# Design review: a nanobody against an Amycolatopsis anti-sigma factor antagonist

## The starting design and how it sat

The target was an anti-sigma factor antagonist from an unclassified Amycolatopsis, and the binder was a nanobody (VHH). Every structure and outcome described here was computed, and none was measured.

Target sequence: METPRPDGTGPANDLLTVTRQSAGDGDVSVRARGEVDASTSPVLEDALTAELAGGPRRLTLDLDSVTFFSSAGISTLVTVQGRCADRGTRFVVLAPRRVRRVIGLAGIDRVVTVLDSGAPGPGGT

Starting design: QVQLVESGGGLVQAGGSLRLSCAASGSTSGIKLRGWYRQAPGKQRELVAAIFSGDNIFYADSVKGRFTLSRDNAKNTVYLQMNSLKPEDTAVYYCNVLKGRSYWGQGTQVTVSS

Modelled complex:
Amino acid sequence: METPRPDGTGPANDLLTVTRQSAGDGDVSVRARGEVDASTSPVLEDALTAELAGGPRRLTLDLDSVTFFSSAGISTLVTVQGRCADRGTRFVVLAPRRVRRVIGLAGIDRVVTVLDSGAPGPGGT
Amino acid sequence: QVQLVESGGGLVQAGGSLRLSCAASGSTSGIKLRGWYRQAPGKQRELVAAIFSGDNIFYADSVKGRFTLSRDNAKNTVYLQMNSLKPEDTAVYYCNVLKGRSYWGQGTQVTVSS
Repeated sequence: METPRPDGTGPANDLLTVTRQSAGDGDVSVRARGEVDASTSPVLEDALTAELAGGPRRLTLDLDSVTFFSSAGISTLVTVQGRCADRGTRFVVLAPRRVRRVIGLAGIDRVVTVLDSGAPGPGGT
Repeated sequence: QVQLVESGGGLVQAGGSLRLSCAASGSTSGIKLRGWYRQAPGKQRELVAAIFSGDNIFYADSVKGRFTLSRDNAKNTVYLQMNSLKPEDTAVYYCNVLKGRSYWGQGTQVTVSS
């Protein structure tokens, strides 16, 4: 599990940074920044899966800082949703309009809970 | 409460075709997703194709245009037609259903020889 770091050292395809934003009381929030494509989506999947080891009640993925989101990202969200379901973890994705458009065209919003990253937080009814 | 049985795997030459079947039984109402994952030796299990509740079908980029996912609701069965098979398609293929939790078949081996 990667934590926030001051340097940007990494492999040639580290166009994506994934950091834990908060953790406590059974809730974990993770932010992705950069581009989600076939080369970076394994980094995202691994980071989210690592957060499930602690058995959280809720895992929130914040995609507000994601500038590009491809079909590989769709595969990652569906896969992580299944892993969350197996653990009893509620998976919530906060996404900007550009990402929500991709998600909506793929039709996964009926499988994965996706909220507007600019809207009030997922703790509401 | 959902049980899945895969069939149709085997050994095939590159360029060949196979058709996988996955029959579902038990409590099959309310399924949000039906699809296939695969796991090659030493690799993580990856999503290959899935049908969502709105009849949208997702394909991984590596299989688009070669694989076709379909279903027969009367038989509670989904099919994965795999054409133009490549050695990199070699894996154990798992049927998957999401209904409150994930349900998995035991897997069927697909081996594509060069």

Residues are numbered sequentially along each chain, not by an antibody scheme.

In the starting model, the nanobody lay against a helical stretch of the target, from S71 to D86, and a neighboring loop. Its framework supplied much of the contact: Y37 rested on target T79, L47 on target S75 and V78, and Q44 and D61 formed hydrogen bonds to target D46 and S71, respectively.

In CDR2, F58 covered target S71, I74 and S75, F52 reached from target V78 to G107, I108 and V111, and N56 touched target G107. In CDR3, S102 made a backbone hydrogen bond to target D86. Each candidate was made by mutating the running best, initially this design, and was compared with it.

## CDR1 at the target loop and CDR2 on the helix

Changing L to I at position 33 was predicted to improve binding. In CDR1, L33 had only grazed target V78 and V111, whereas I33 settled against V111. Isoleucine branches closer to the backbone, which may have suited this nonpolar patch. Elsewhere, binder S102 gained a side-chain hydrogen bond to target D86 and binder F52 lost contact with target G107, so the benefit need not have been wholly local. This candidate became the running best.

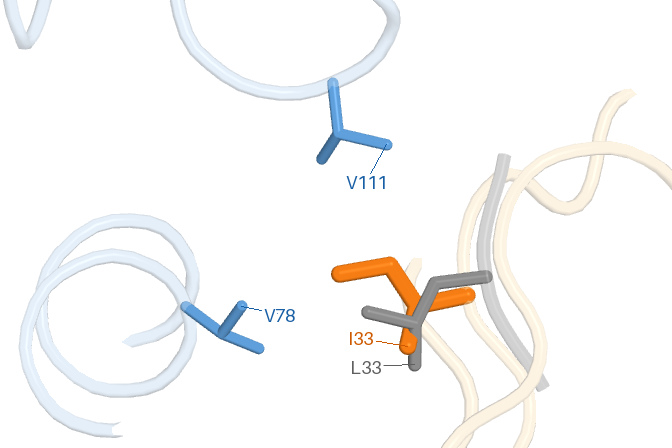
L to I at position 33 beside target V78 and V111, with the old side chain in gray, the new one in orange and target residues in blue. These views use one predicted model apiece and draw its polar contacts as dashes; the text counts only contacts that most of the models share.

With F to I at position 58, predicted affinity decreased sharply. The binder's phenylalanine had lain across target S71, I74 and S75, but the isoleucine variant could not be placed reliably on the target. A smaller, branched side chain probably could not replace the broad face of the ring. F58 was retained.

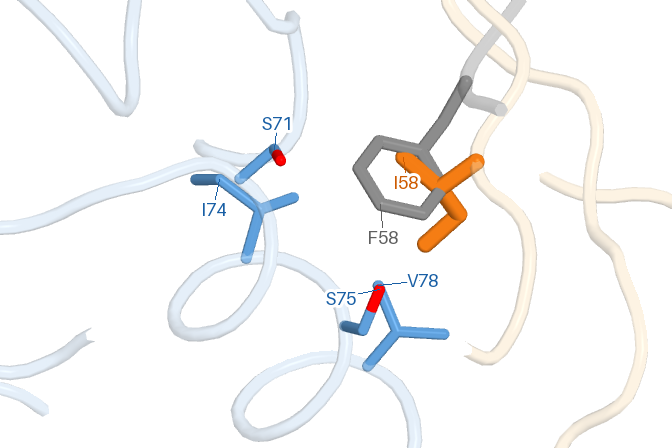
F to I at position 58, with target S71, I74, S75 and V78.

## Around target G82, A85 and G107

A candidate combining L to I at position 98 with G to S at position 100 left predicted affinity essentially unchanged. Binder L98 had brushed target Q81, G82, A85 and V111, while I98 sat more firmly on G82. Binder position 100 stayed at the fringe of target A85.

New contacts also joined binder I33 to target V78 and binder F52 to target G107, and binder N56 formed a hydrogen bond to target R110. These additions brought no clear net benefit, and neither mutation was carried forward.

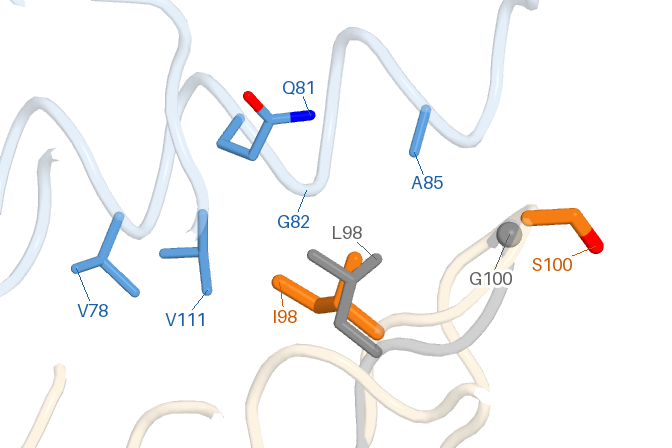
L to I at position 98 and G to S at position 100, with target V78, Q81, G82, A85 and V111.

Together, N to K at position 56 and G to D at position 100 were predicted to stabilize the complex. Binder K56 lay against target G107 as the asparagine had, and D100, like the glycine, only skimmed target A85. The contacts changed elsewhere: binder F52 regained target G107, and binder L98 closed onto target G82.

The mutated residues' own contacts did not explain the gain, and neither mutation could be credited alone. Both entered the running best, alongside I33.

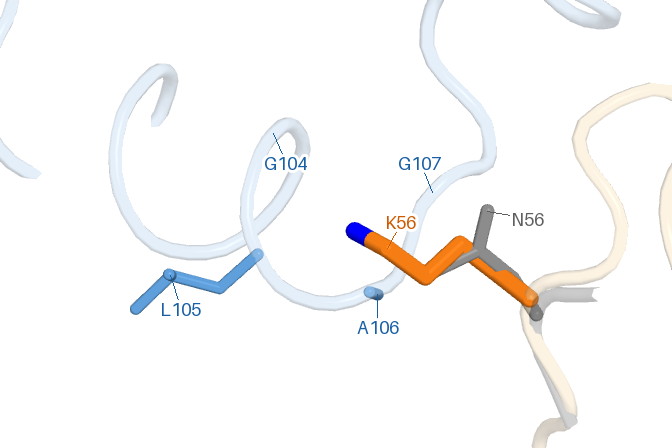
N to K at position 56, with target G104, L105, A106 and G107.

The mutation K to L at position 56 was predicted to impair binding. The leucine contacted target R110 in place of G107, while binder Q44 made a hydrogen bond to target D46 and binder F52 reached target A106. A flexible side chain with a polar tip may have suited the exposed backbone of this target loop better than a purely nonpolar one. K56 stayed.

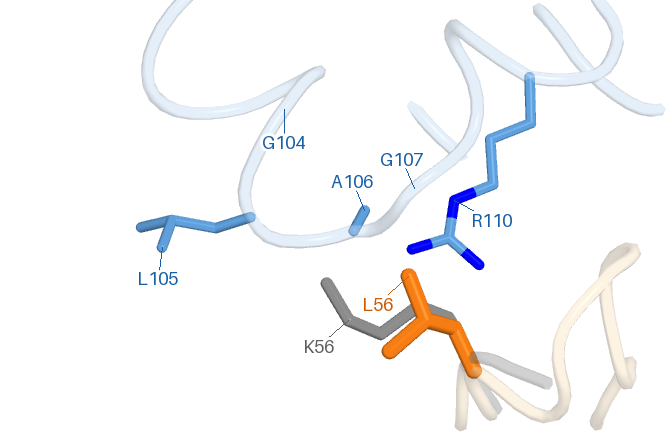
K to L at position 56, with target G104 through G107 and R110.

Predicted affinity fell steeply with L to M at position 98. The methionine leaned on target Q81, whereas the leucine had rested on G82, and binder S102 lost its side-chain hydrogen bond to target D86. Gains between binder Q44 and target D46, and between binder F52 and target A106, did not compensate. The longer, unbranched chain may have shifted how CDR3 sat on the helix. The running best kept L98.

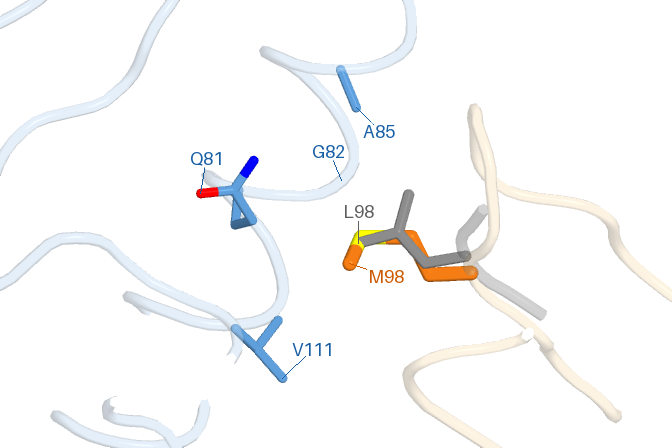
L to M at position 98, with target Q81, G82, A85 and V111.

## CDR2 across the helix and loop

Mutating F to D at position 58 was predicted to destabilize the complex severely. Where the ring had covered target S71, I74 and S75, no trustworthy bound arrangement emerged for the aspartate. It offered little nonpolar surface, and burying its charge near target I74 would probably be costly. Since isoleucine had also fared badly, the ring's size and shape seemed to matter beyond hydrophobicity alone. The candidate was dropped.

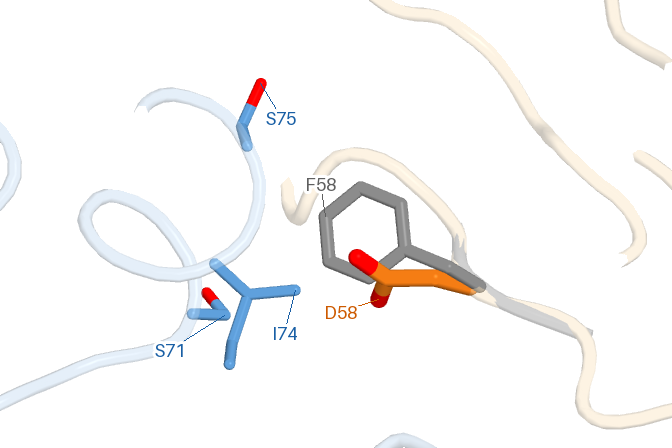
F to D at position 58, with the variant laid onto the earlier design's pose beside target S71, I74 and S75.

For F to Y at position 52, predicted affinity decreased. Binder F52 had contacted target V78, G107 and I108. The tyrosine kept G107 and I108 and formed a hydrogen bond to the backbone of target A106, but it gave up V78. Binder Q44 also bonded to target D46. Accommodating the hydroxyl may have drawn the ring away from a nonpolar contact worth more than the new bonds, and F52 was kept.

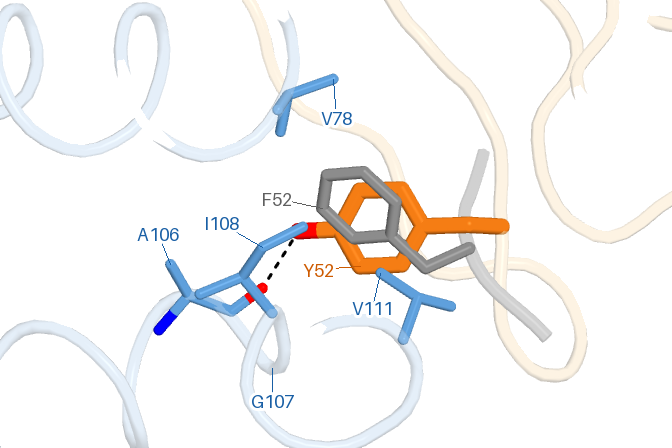
F to Y at position 52, with target V78, A106, G107, I108 and V111.

A change of K to F at position 56 was predicted to impair binding. The ring spread over target A106, G107 and R110, where the lysine had rested on G107 alone, and binder F52 added target A106. Broader contact therefore did not mean a better design. As with leucine, the loss of a polar, charged tip was a plausible cause, although the contacts did not establish it. The running best was unchanged.

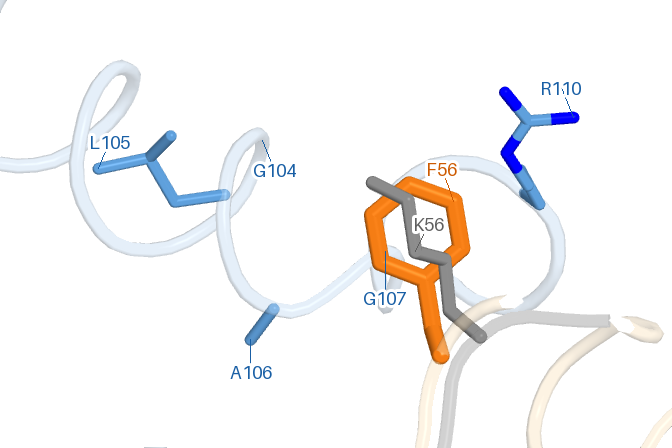
K to F at position 56, with target G104 through G107 and R110.

## CDR3 along target Q81 to D86

Pairing R to H at position 101 with S to K at position 102 was predicted to destabilize the complex strongly. Binder H101, like the arginine, made only glancing contact with target A85 and D86. Binder K102 lay along target G82 and D86 and kept the backbone hydrogen bond to D86, but it lacked serine's side-chain bond and brought a positive charge close to target R83. Binder F52 gained target A106.

Repulsion and the missing bond were reasonable explanations, though the effects of the two mutations could not be separated. Neither was kept.

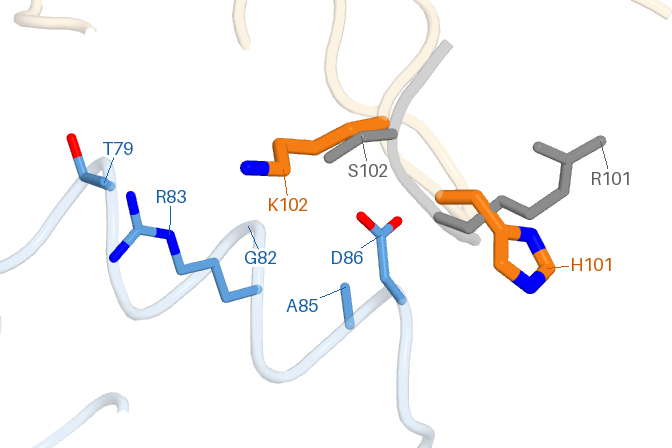
S to K at position 102 and R to H at position 101, with target T79, G82, R83, A85 and D86.

The single mutation S to D at position 102 caused a large decrease in predicted affinity. Serine had formed backbone and side-chain hydrogen bonds with target D86, whereas the variant's placement was too uncertain to interpret. Aspartate's side chain normally cannot donate a hydrogen bond, and its negative charge would be expected to repel target D86. The candidate was set aside.

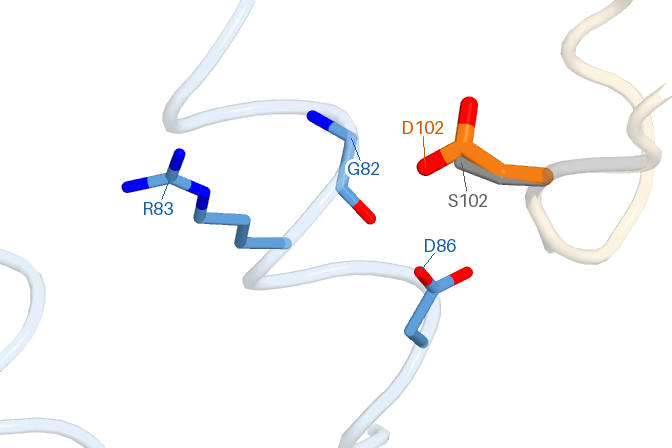
S to D at position 102, with the variant laid onto the earlier design's pose beside target G82, R83 and D86.

Changing S to I at position 102 was predicted to impair binding greatly. No dependable model of the complex was obtained, so there were no new contacts to compare with serine's bonds to target D86. Isoleucine is uncharged, which suggested that avoiding repulsion was not enough and that a hydrogen-bond donor, or less bulk near the backbone, also mattered. This mutation was not adopted.

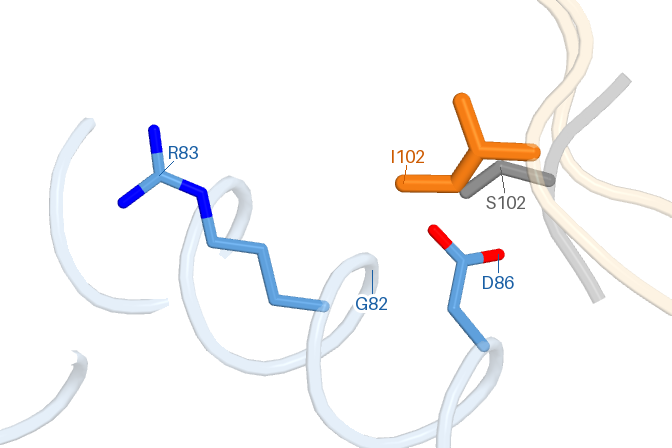
S to I at position 102, with target G82, R83 and D86.

When I to L at position 33 was combined with S to Y at position 102, predicted affinity dropped far below that of the running best. Binder L33 still contacted target V111. Binder Y102 rested on target Q81 and G82 without either hydrogen bond to D86, and binder L98 moved from target G82 to V111.

The bulky ring may have displaced CDR3, but the candidate also reversed an earlier favorable mutation, so tyrosine could not take all the blame. Both mutations were discarded.

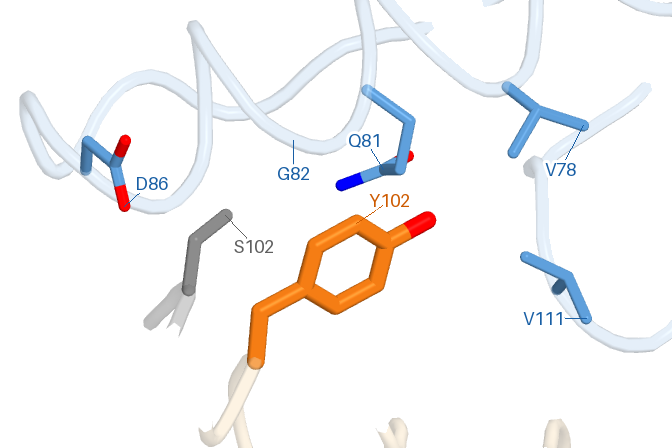
S to Y at position 102, with target V78, Q81, G82, D86 and V111.

The candidate carrying L to Y at position 98 was predicted to destabilize the complex substantially. The tyrosine kept leucine's contact with target G82, added A85 and V111, and formed a hydrogen bond to target Q81. Binder Q44 also bonded to target D46. However, binder S102 lost its side-chain bond to target D86, as it had with methionine at position 98. Longer side chains here seemed to interfere with that nearby interaction, and L98 remained.

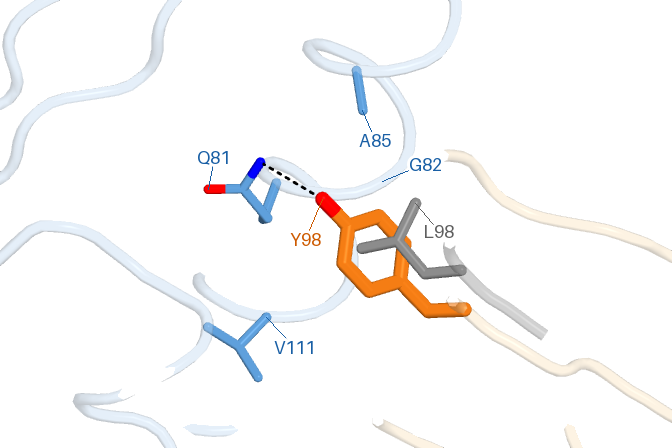
L to Y at position 98, with target Q81, G82, A85 and V111.

## CDR2 near target V78 and CDR3 near target D86

With F to H at position 52, predicted affinity decreased by a wide margin. Of phenylalanine's contacts with target V78, G107 and I108, histidine kept only G107. The changes spread through the binder: F58 lost target S75 and gained A106, L98 left target G82, and S102 lost its side-chain bond to target D86. The smaller, more polar ring probably filled the nonpolar site poorly and let the nanobody shift. The running best retained F52.

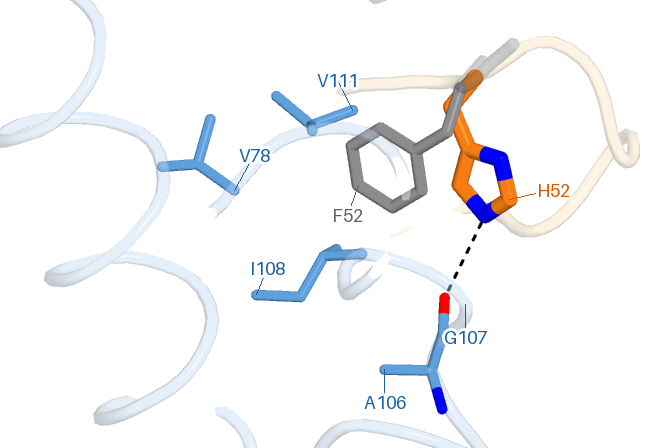
F to H at position 52, with target V78, A106, G107, I108 and V111.

Mutating S to Q at position 102 was predicted to improve binding. Glutamine preserved both the backbone and side-chain hydrogen bonds to target D86 and added close contact with target G82 and D86. Its neutral amide can donate a hydrogen bond without placing a charge beside target R83 or D86, and its longer chain apparently covered surface that serine could not reach. The mutation was carried forward.

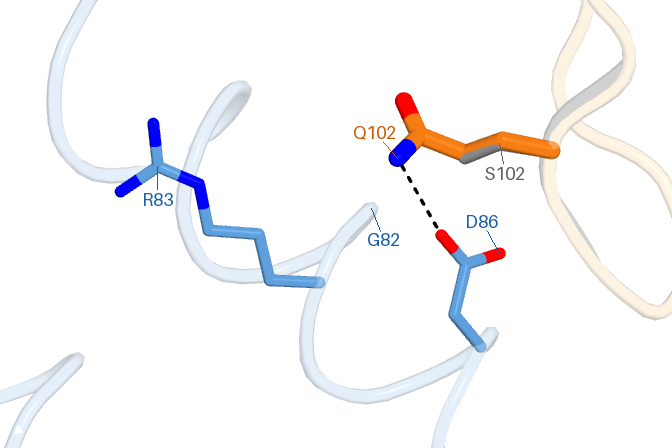
S to Q at position 102, with target G82, R83 and D86.

## The whole interface

The Q102 candidate was the best design overall. It carried L to I at position 33, N to K at position 56, G to D at position 100 and S to Q at position 102. Its predicted affinity was far higher than that of the starting design, and its interface was modelled with confidence.

Final design: QVQLVESGGGLVQAGGSLRLSCAASGSTSGIKIRGWYRQAPGKQRELVAAIFSGDKIFYADSVKGRFTLSRDNAKNTVYLQMNSLKPEDTAVYYCNVLKDRQYWGQGTQVTVSS

In this model, binder K32 and I33 both met target V111, and binder F52 spanned target V78, A106, G107 and I108. Binder K56 lay against target A106 and G107 and formed a hydrogen bond to the backbone of target L105. Binder Q44, L47, F58 and D61 had the same partners as at the start, while Q102 engaged target G82 and D86.

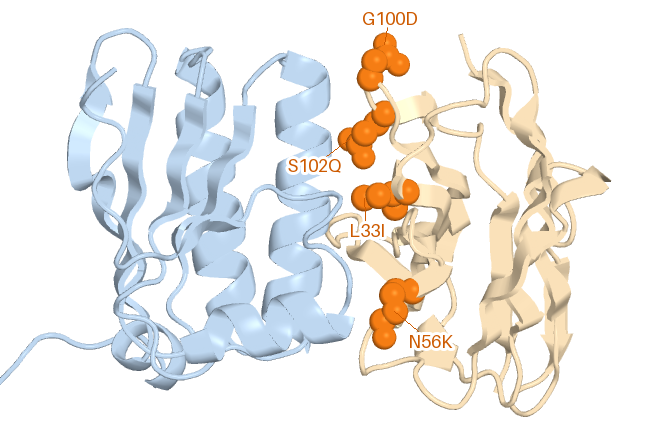
The whole final complex, with the target in pale blue, the binder in pale orange and the side chains that differ from the start as orange spheres.

## What this target wants from a binder

The predictions favored phenylalanine at binder positions 52 and 58, the former bridging target V78 and the loop around I108, the latter covering target S71, I74 and S75. Smaller or more polar replacements fared worse, even one that only added a hydroxyl. At binder position 102, they favored a neutral hydrogen-bond donor for target D86, with glutamine ahead of serine. Candidates with a charged, branched nonpolar or aromatic residue there all did far worse.

In supporting roles, the models preferred isoleucine at binder position 33, against target V111, and lysine over leucine or phenylalanine at position 56. Binder position 98 suited a compact, branched side chain: leucine was retained and isoleucine was tolerated in a paired mutation, while methionine and tyrosine were strongly disfavored. Binder D100 was never isolated, and the framework contacts were never mutated, so their individual value remained unknown.

Overall, the predictions argued against adding contact at the expense of the two rings' fit or the hydrogen bonds to target D86. Several candidates touched more of the target or made new hydrogen bonds and were still predicted to bind less well.